Interviewer: What chemical problem does this site on the EcoEI R protein C-terminal domain-containing protein pose?

Designer: Its largely helical surface mixes methionine, alanine and phenylalanine with polar glutamines. An antibody must cover the greasy parts without stranding polar groups away from water. The structures here are models, and every effect on binding comes from calculation rather than measurement.

Interviewer: The target is: MPFVSRSNEGAIDGVFEQLQEGNAEDFLSDDNPELVAFLNTPIKVSSVSARQFRLMLRRSGLLEQVKAWVAQQDGETQDAFEYSGTFVKDSPMMTAGFQAMGFTTQQIDAFFMAAAQL

The starting antibody Fv, numbered sequentially along each chain, is: VH: EVQLVESGGGLVQPGGSLKLSCAASGFGFILFGMNWVRQAPGKGLEWVARILPRFQFLDTYYADSVKDRFTISRDDSKNTAYLQMNNLKTEDTAVYYCARDDDPFFPSFDYWGQGTLVTVSS VL: QTVVTQEPSLTVSPGGTVTLTCGSSTGAVTTGHGANWVQQKPGQAPRGLIGSTSKRFSGTPARFSGSLLGGKAALTLSGVQPEDEAEYYCLLSYGNTGVFGGGTKLTVL

In silico complex, binder last:
């Protein structure tokens, strides 16, 4: 019998099997349309490990193209790509890199979600 | 500019086969999914098949009405999507459109081709 | 045998506001159905308007908006123009597949 938490805008942002005082006090039935929608919404990912990111680039066939793009950037960007342990989706380098590769915002989200499973 | 051009339509007898092509230009084809949608004469739109891009492992999906008879595929080196149609039936008669899928999670149709006519009749 | 239901026809005056709806036989429509709206004028190829419930595609006029309303997907046209006279199809996603509705003929009089 799930209890839900809600954001400041009123949207469900968490689901719990028991009452969570101060966090999730709103009870919804298992077949509640709002709850069903929340459980079916894809979970967005904000960062992945360097291993996940590089592996995803390789599996996508994009690693060579990204390396070529990075090689044309300044030294700070080249160092960030080579030595970062974590790649953050919304960082300036990542935003610029994905835009240069032709990704839309939704494609970037999907890329990180897939990488997070590796 | 984004362009999608279908080809390969024509007249075919029931039980026959036909392969449609959708040539794409003006965008990074390898990053987008592709859909086939058909429209029988005087009828509405029917979603037929979807193929996801390589970074989503080229997964394919089909409407129940065409499952096991139609195969969607893509050749990223040629910026082209395909629809192989086997064991065609008269109810497969339609204009076939390809559409670009800009959404990695749900079927989506931001750009469309002009369509190619497939007629299945004896 | 999922059915997606749209109004067969609607009429609106130029400058008026109209809302087209898109319902699912499986229950309430949510953002998880990723509603897609497509316009088609007679003798022409379809044109994408809105995806993922509310995202306007490039080139879609601002008078078109997508939303959820009363357990259905909704396309609202505010300040309707004569060139908006067309057939409008919605698609709802069920996992990675989709089902189009029967279409709504919008007449502008």
């Amino acid at each position: 019998m799930p209890f839900v938490s809600r954001s400041n805008e009123g949207a469900i942002d968490g689901v719990f099997e028991q009452l969570q005082e101060g966090n999730a006090e709103d009870f919804l039935s298992d077949d509640n349309p709002e709850l069903v929608a929340f459980l079916n919404t894809p979970i967005k990912v904000s960062s992945v490990s360097a291993r996940q990111f590089r592996l995803m680039l390789r599996r996508s066939g994009l690693l060579e193209q990204v390396k070529a793009w990075v090689a044309q950037q300044d030294g700070e960007t080249q160092d960030a790509f080579e030595y970062s342990g974590t790649f953050v989706k919304d960082s300036p380098m990542m935003t610029a890199g994905f835009q240069a590769m032709g990704f839309t915002t939704q494609q970037i989200d999907a890329f990180f979600m897939a990488a997070a499973q590796l | 500019e984004v362009q999608l051009v279908e080809s390969g339509g024509g007249l075919v007898q029931p039980g026959g086969s036909l392969k449609l092509s959708c040539a794409a230009s003006g965008f990074g084809f390898i990053l987008f999914g592709m859909n086939w949608v058909r429209q029988a004469p005087g009828k509405g739109l029917e979603w037929v098949a979807r193929i996801l891009p390589r970074f989503q492992f080229l997964d394919t999906y089909y409407a129940d009405s065409v499952k096991d008879r139609f195969t969607i595929s893509r050749d990223d080196s040629k910026n082209t999507a395909y629809l192989q149609m086997n064991n065609l039936k008269t109810e497969d008669t339609a204009v076939y459109y390809c559409a670009r899928d800009d959404d990695p999670f749900f079927p989506s149709f931001d750009y469309w081709g002009q369509g190619t006519l497939v007629t299945v009749s004896s | 045998q999922t059915v997606v239901t749209q109004e067969p026809s609607l009429t609106v005056s130029p400058g008026g506001t109209v809302t087209l709806t898109c319902g699912s036989s499986t229950g309430a429509v949510t953002t998880g159905h990723g509603a897609n709206w497509v316009q088609q004028k007679p003798g022409q190829a379809p044109r994408g308007l809105i995806g993922s419930t509310s995202k306007r595609f490039s080139g879609t006029p601002a008078r078109f908006s997508g939303s959820l309303l009363g357990g259905k997907a909704a396309l609202t046209l505010s300040g309707v123009q004569p060139e908006d006279e067309a057939e409008y199809y919605c698609l709802l996603s069920y996992g990675n597949t989709g089902v189009f509705g029967g279409g709504t003929k919008l007449t502008v009089l």

What does light-chain A28L do?

Designer: Ala28 grazes target Pro33. Computed binding is essentially unchanged, so the start remains our reference, the best design so far. Leucine finds no lasting contact.

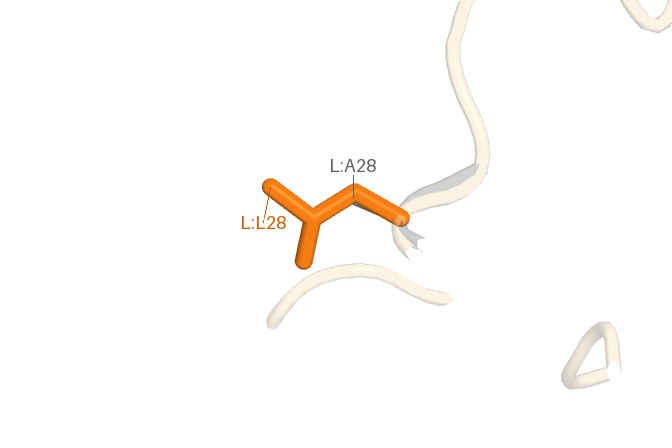
Light-chain A28L, with the old side chain gray and the new orange; target residues, blue in close-ups, are too distant to appear. Dashes in these pictures mark polar contacts in a single prediction; only those that persist from model to model count as bonds in the text.

Interviewer: And heavy-chain F32Y?

Designer: Phe32 rests against target Gln107. The substitution is computed to be favorable and enters the reference. Tyrosine only brushes target Thr104 and Gln107, but heavy-chain Phe57 gains contact with target Met56 and Ala114, so the benefit may be indirect.

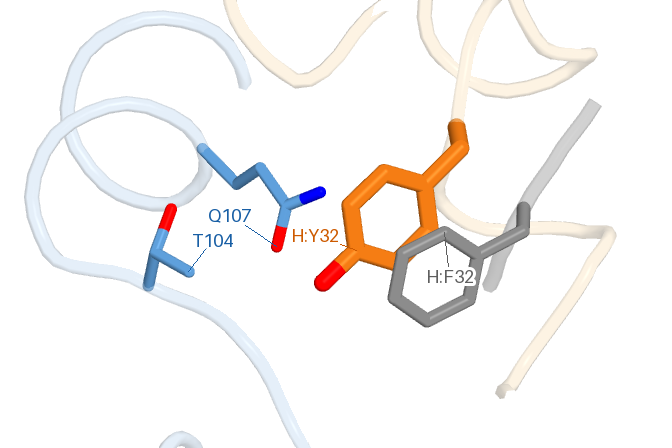
Heavy-chain F32Y beside target Thr104 and Gln107.

Interviewer: What about light-chain G27D?

Designer: Gly27 has no persistent target contact, and predicted binding holds level. Aspartate finds no partner either, so glycine stays.

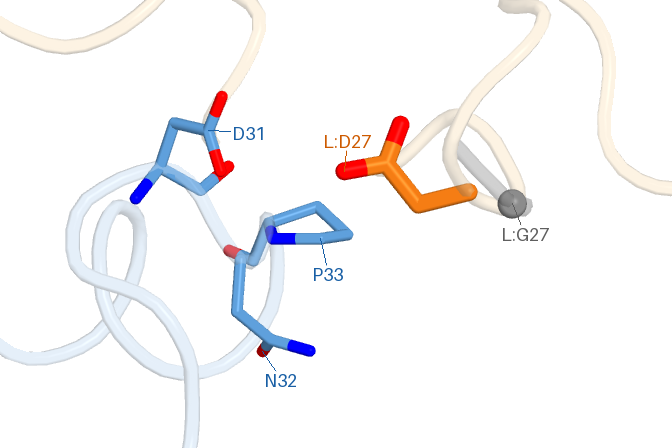
Light-chain G27D with target Asp31, Asn32 and Pro33.

Interviewer: How does heavy-chain D103S fare?

Designer: Asp103 hydrogen-bonds to target Gln106. Computed binding goes down sharply, and the mutant cannot be placed reliably. Serine may lack the reach or charge to support this loop's arrangement.

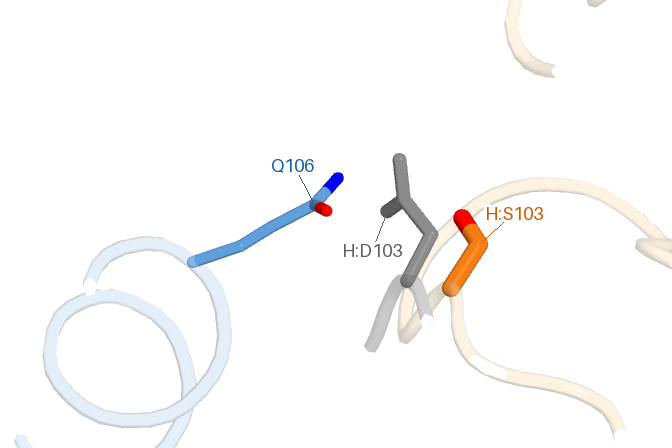
Heavy-chain D103S beside target Gln106.

Interviewer: And heavy-chain F105G?

Designer: Phe105 lies against target Pro42, Asp109, Ala110 and Met113. This mutant is predicted to bind far worse, with no trustworthy bound arrangement. Glycine probably sacrifices broad nonpolar contact while loosening the loop.

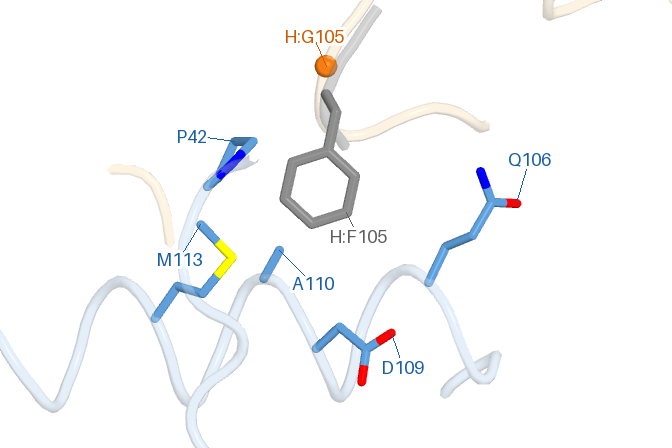
Heavy-chain F105G with target Pro42, Gln106, Asp109, Ala110 and Met113.

Interviewer: What happens with heavy-chain G28K?

Designer: Gly28 makes no stable contact. The substitution is expected to help, and joins F32Y in the reference. Lysine lies along target Met101 and hydrogen-bonds to its backbone, while heavy-chain Phe57 gains target Gln117. Lysine's long hydrocarbon stem and terminal donor plausibly suit that spot.

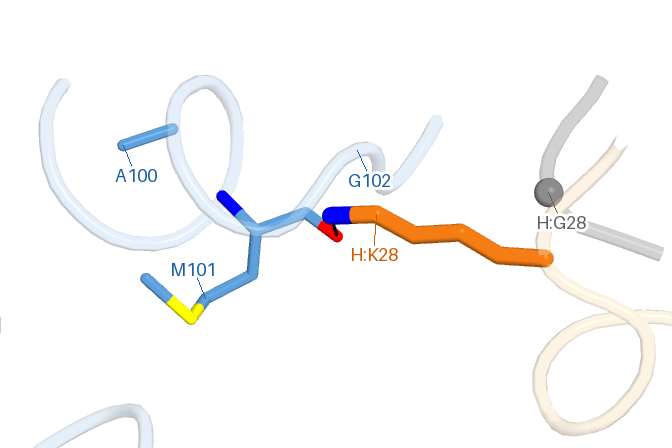
Heavy-chain G28K with target Ala100, Met101 and Gly102.

Interviewer: And heavy-chain P104H?

Designer: Pro104 sits against target Gln106 and Ala110. Computed binding goes down. Histidine contacts Gln107 and Ala110 instead. Neighbors gain contacts, but heavy-chain Leu31, Phe57 and Phe105 lose target Gly102, Gln117 and Asp109, respectively, suggesting that the larger ring disturbs the wider fit.

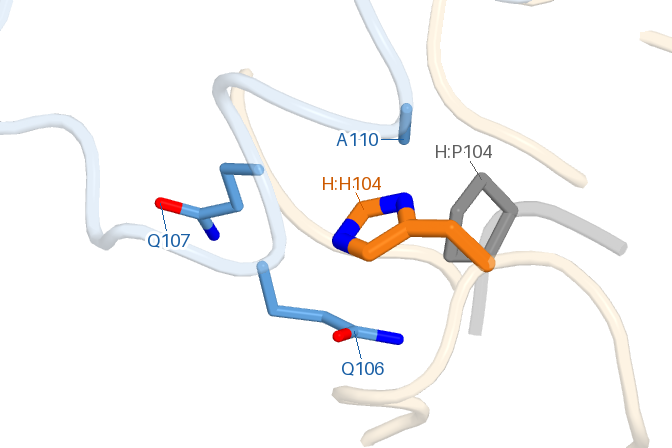
Heavy-chain P104H with target Gln106, Gln107 and Ala110.

Interviewer: What does heavy-chain D103R do?

Designer: Asp103 still hydrogen-bonds to target Gln106 in the reference. The substitution is computed to be unfavorable, though the drop is smaller than with serine. Arginine leans on Gln106 without that bond, perhaps compensating in part.

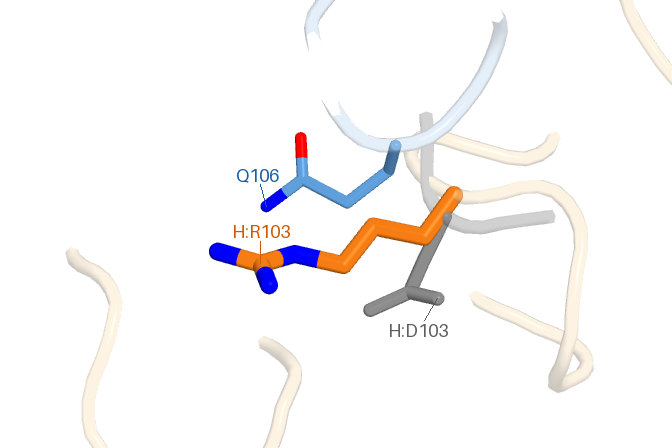
Heavy-chain D103R beside target Gln106.

Interviewer: How about heavy-chain F55N?

Designer: Phe55 nestles against target Phe103, Ala110 and Phe111. Replacing it is expected to hurt greatly, and no dependable placement emerges. A small polar amide is probably a poor match for this hydrophobic patch.

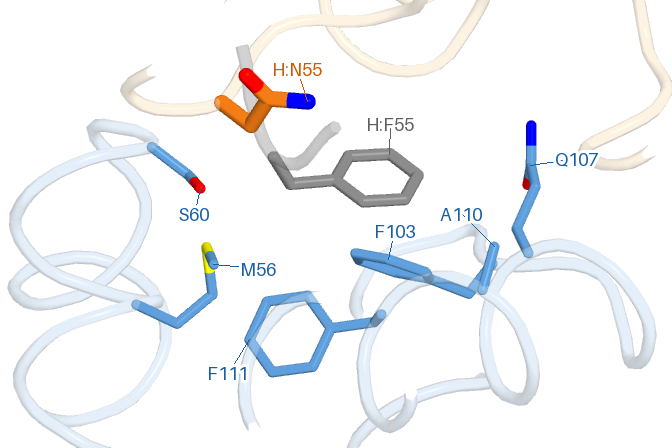
Heavy-chain F55N, overlaid on the reference pose, with target Met56, Ser60, Phe103, Gln107, Ala110 and Phe111.

Interviewer: And heavy-chain L31K?

Designer: Leu31 contacts target Gly102 and Phe103, and its backbone hydrogen-bonds to target Gln107. Computed binding falls steeply, leaving the complex's geometry uncertain. The likely cost is putting a charge against a nonpolar surface.

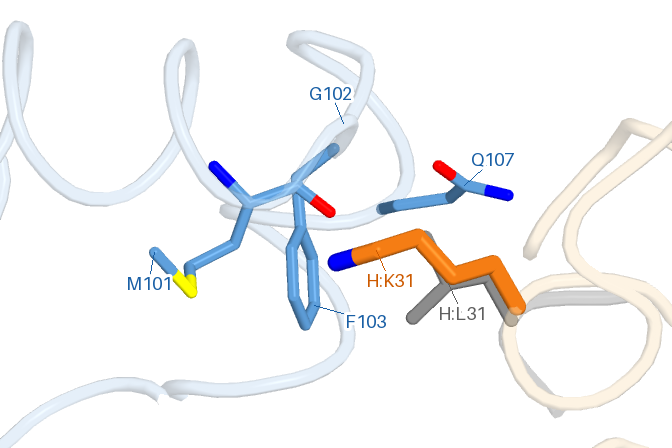
Heavy-chain L31K, overlaid on the reference pose, with target Met101, Gly102, Phe103 and Gln107.

Interviewer: What about light-chain T31N?

Designer: Thr31 has no regular target partner. The mutant is predicted to bind about as well, with asparagine equally unengaged. The reference stands.

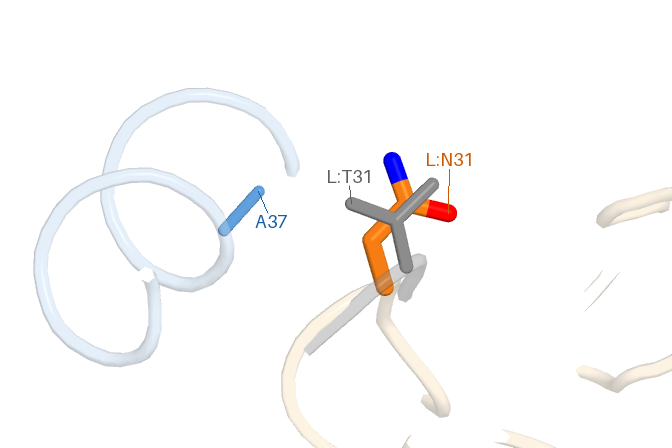
Light-chain T31N with target Ala37.

Interviewer: And heavy-chain D102I?

Designer: Asp102 just skims target Gln106. The substitution is computed to be neutral and is not kept. Isoleucine skims the same residue, suggesting that charge matters little here.

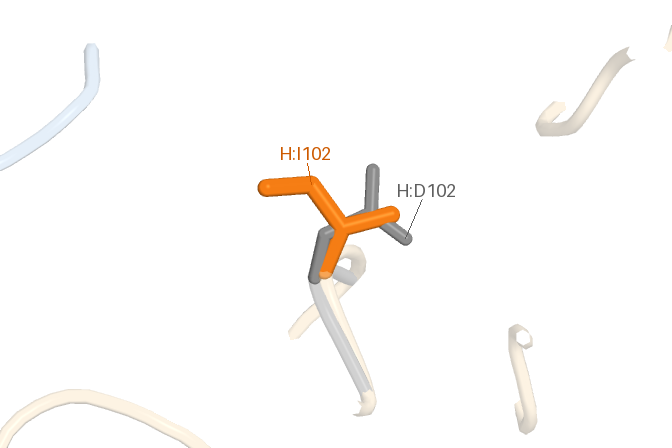
Heavy-chain D102I, with no target residue near enough to draw.

Interviewer: How does heavy-chain P104N fare?

Designer: Pro104 touches target Gln106 and Ala110. This mutant is predicted to bind much worse and has no convincing placement. Taken with histidine, that suggests proline's compact shape and constrained backbone are important.

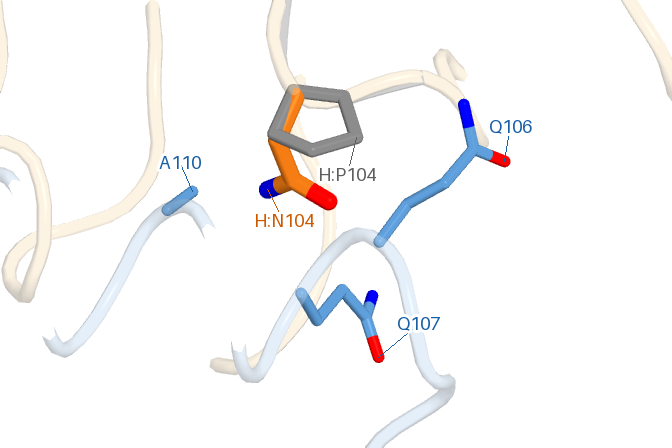
Heavy-chain P104N, overlaid on the reference pose, with target Gln106, Gln107 and Ala110.

Interviewer: What happens with heavy-chain F106R?

Designer: Phe106 has no sustained target contact. Computed binding goes up, so the reference takes this substitution. Arginine only grazes target Asn40 and Pro42, while heavy-chain Asp103 loses its hydrogen bond to target Gln106. These contacts do not explain the gain, and they suggest Asp103 contributes something beyond that bond.

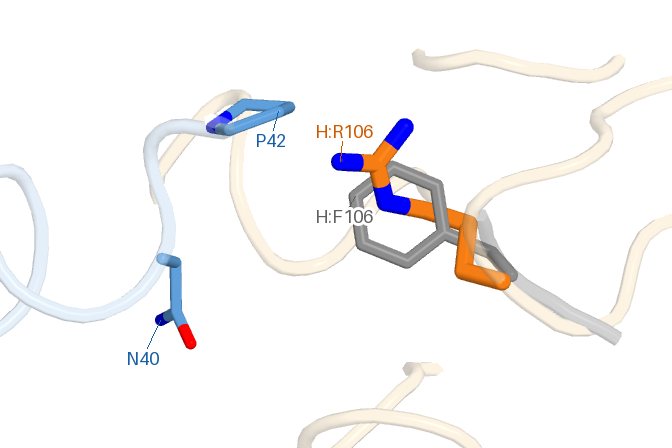
Heavy-chain F106R with target Asn40 and Pro42.

Interviewer: And heavy-chain F57H?

Designer: Phe57 covers target Met56, Ala114, Gln117 and Leu118. Predicted binding hardly moves, so phenylalanine stays. Histidine loses Met56, still touches Ala114 and Leu118, and hydrogen-bonds to Gln117 and the Ala114 backbone. Heavy-chain Arg54 trades its hydrogen bond to target Arg59 for packing, and heavy-chain Gln56 meets target Ala110. Gains and losses may cancel.

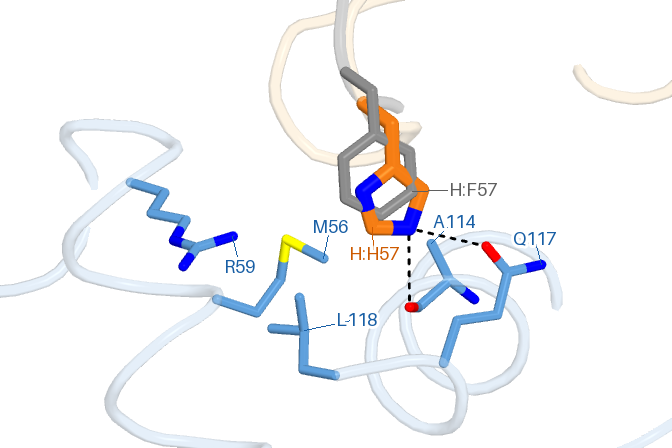
Heavy-chain F57H with target Met56, Arg59, Ala114, Gln117 and Leu118.

Interviewer: What does light-chain T26N do?

Designer: Thr26 lightly brushes target Asp31. The substitution is expected to make little difference and is not retained. Asparagine contacts Asp31 more fully, and the backbone of light-chain Gly32 hydrogen-bonds to target Asn40, perhaps merely replacing interactions with water.

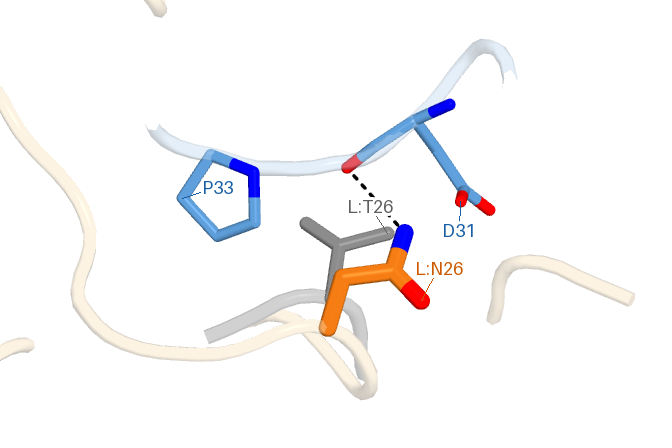
Light-chain T26N with target Asp31 and Pro33.

Interviewer: Which design ranks highest overall?

Designer: Heavy-chain G28K/F32Y/F106R, which is predicted to bind far better than the start, with moderate confidence in its modelled interface.

Its sequence is: VH: EVQLVESGGGLVQPGGSLKLSCAASGFKFILYGMNWVRQAPGKGLEWVARILPRFQFLDTYYADSVKDRFTISRDDSKNTAYLQMNNLKTEDTAVYYCARDDDPFRPSFDYWGQGTLVTVSS VL: QTVVTQEPSLTVSPGGTVTLTCGSSTGAVTTGHGANWVQQKPGQAPRGLIGSTSKRFSGTPARFSGSLLGGKAALTLSGVQPEDEAEYYCLLSYGNTGVFGGGTKLTVL

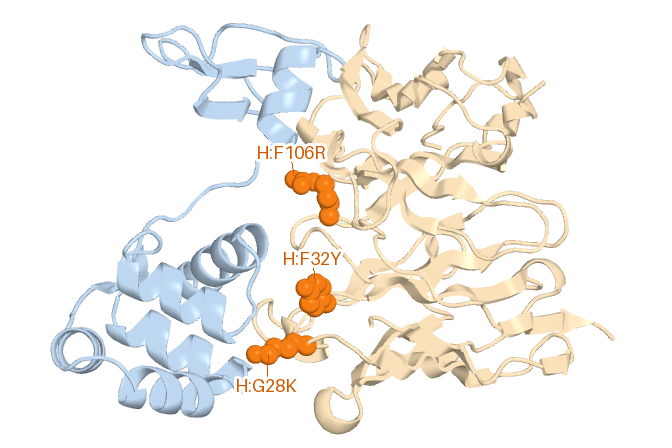
The whole final complex, target pale blue and binder pale orange, with the heavy-chain G28K/F32Y/F106R side chains as orange spheres.

Interviewer: So what does this target want from a binder?

Designer: The predictions favor a hydrophobic core supplied by the heavy-chain loops: aliphatic Leu31 against target Phe103, aromatic Phe55 against target Phe103 and Phe111, and compact Pro104 with aromatic Phe105 around target Ala110. Around that core, they favor heavy-chain Lys28 reaching the target Met101 backbone, along with heavy-chain Tyr32, Asp103 and Arg106, whose roles are less clear. Heavy-chain position 57 accepts phenylalanine or histidine, and the light-chain substitutions tried change computed binding little.

On the heavy-chain side, the predictions argue against lysine at 31, a small polar residue at 55, stripping the ring from 105, or replacing Asp103 or Pro104. Extra hydrogen bonds alone do not ensure better predicted binding.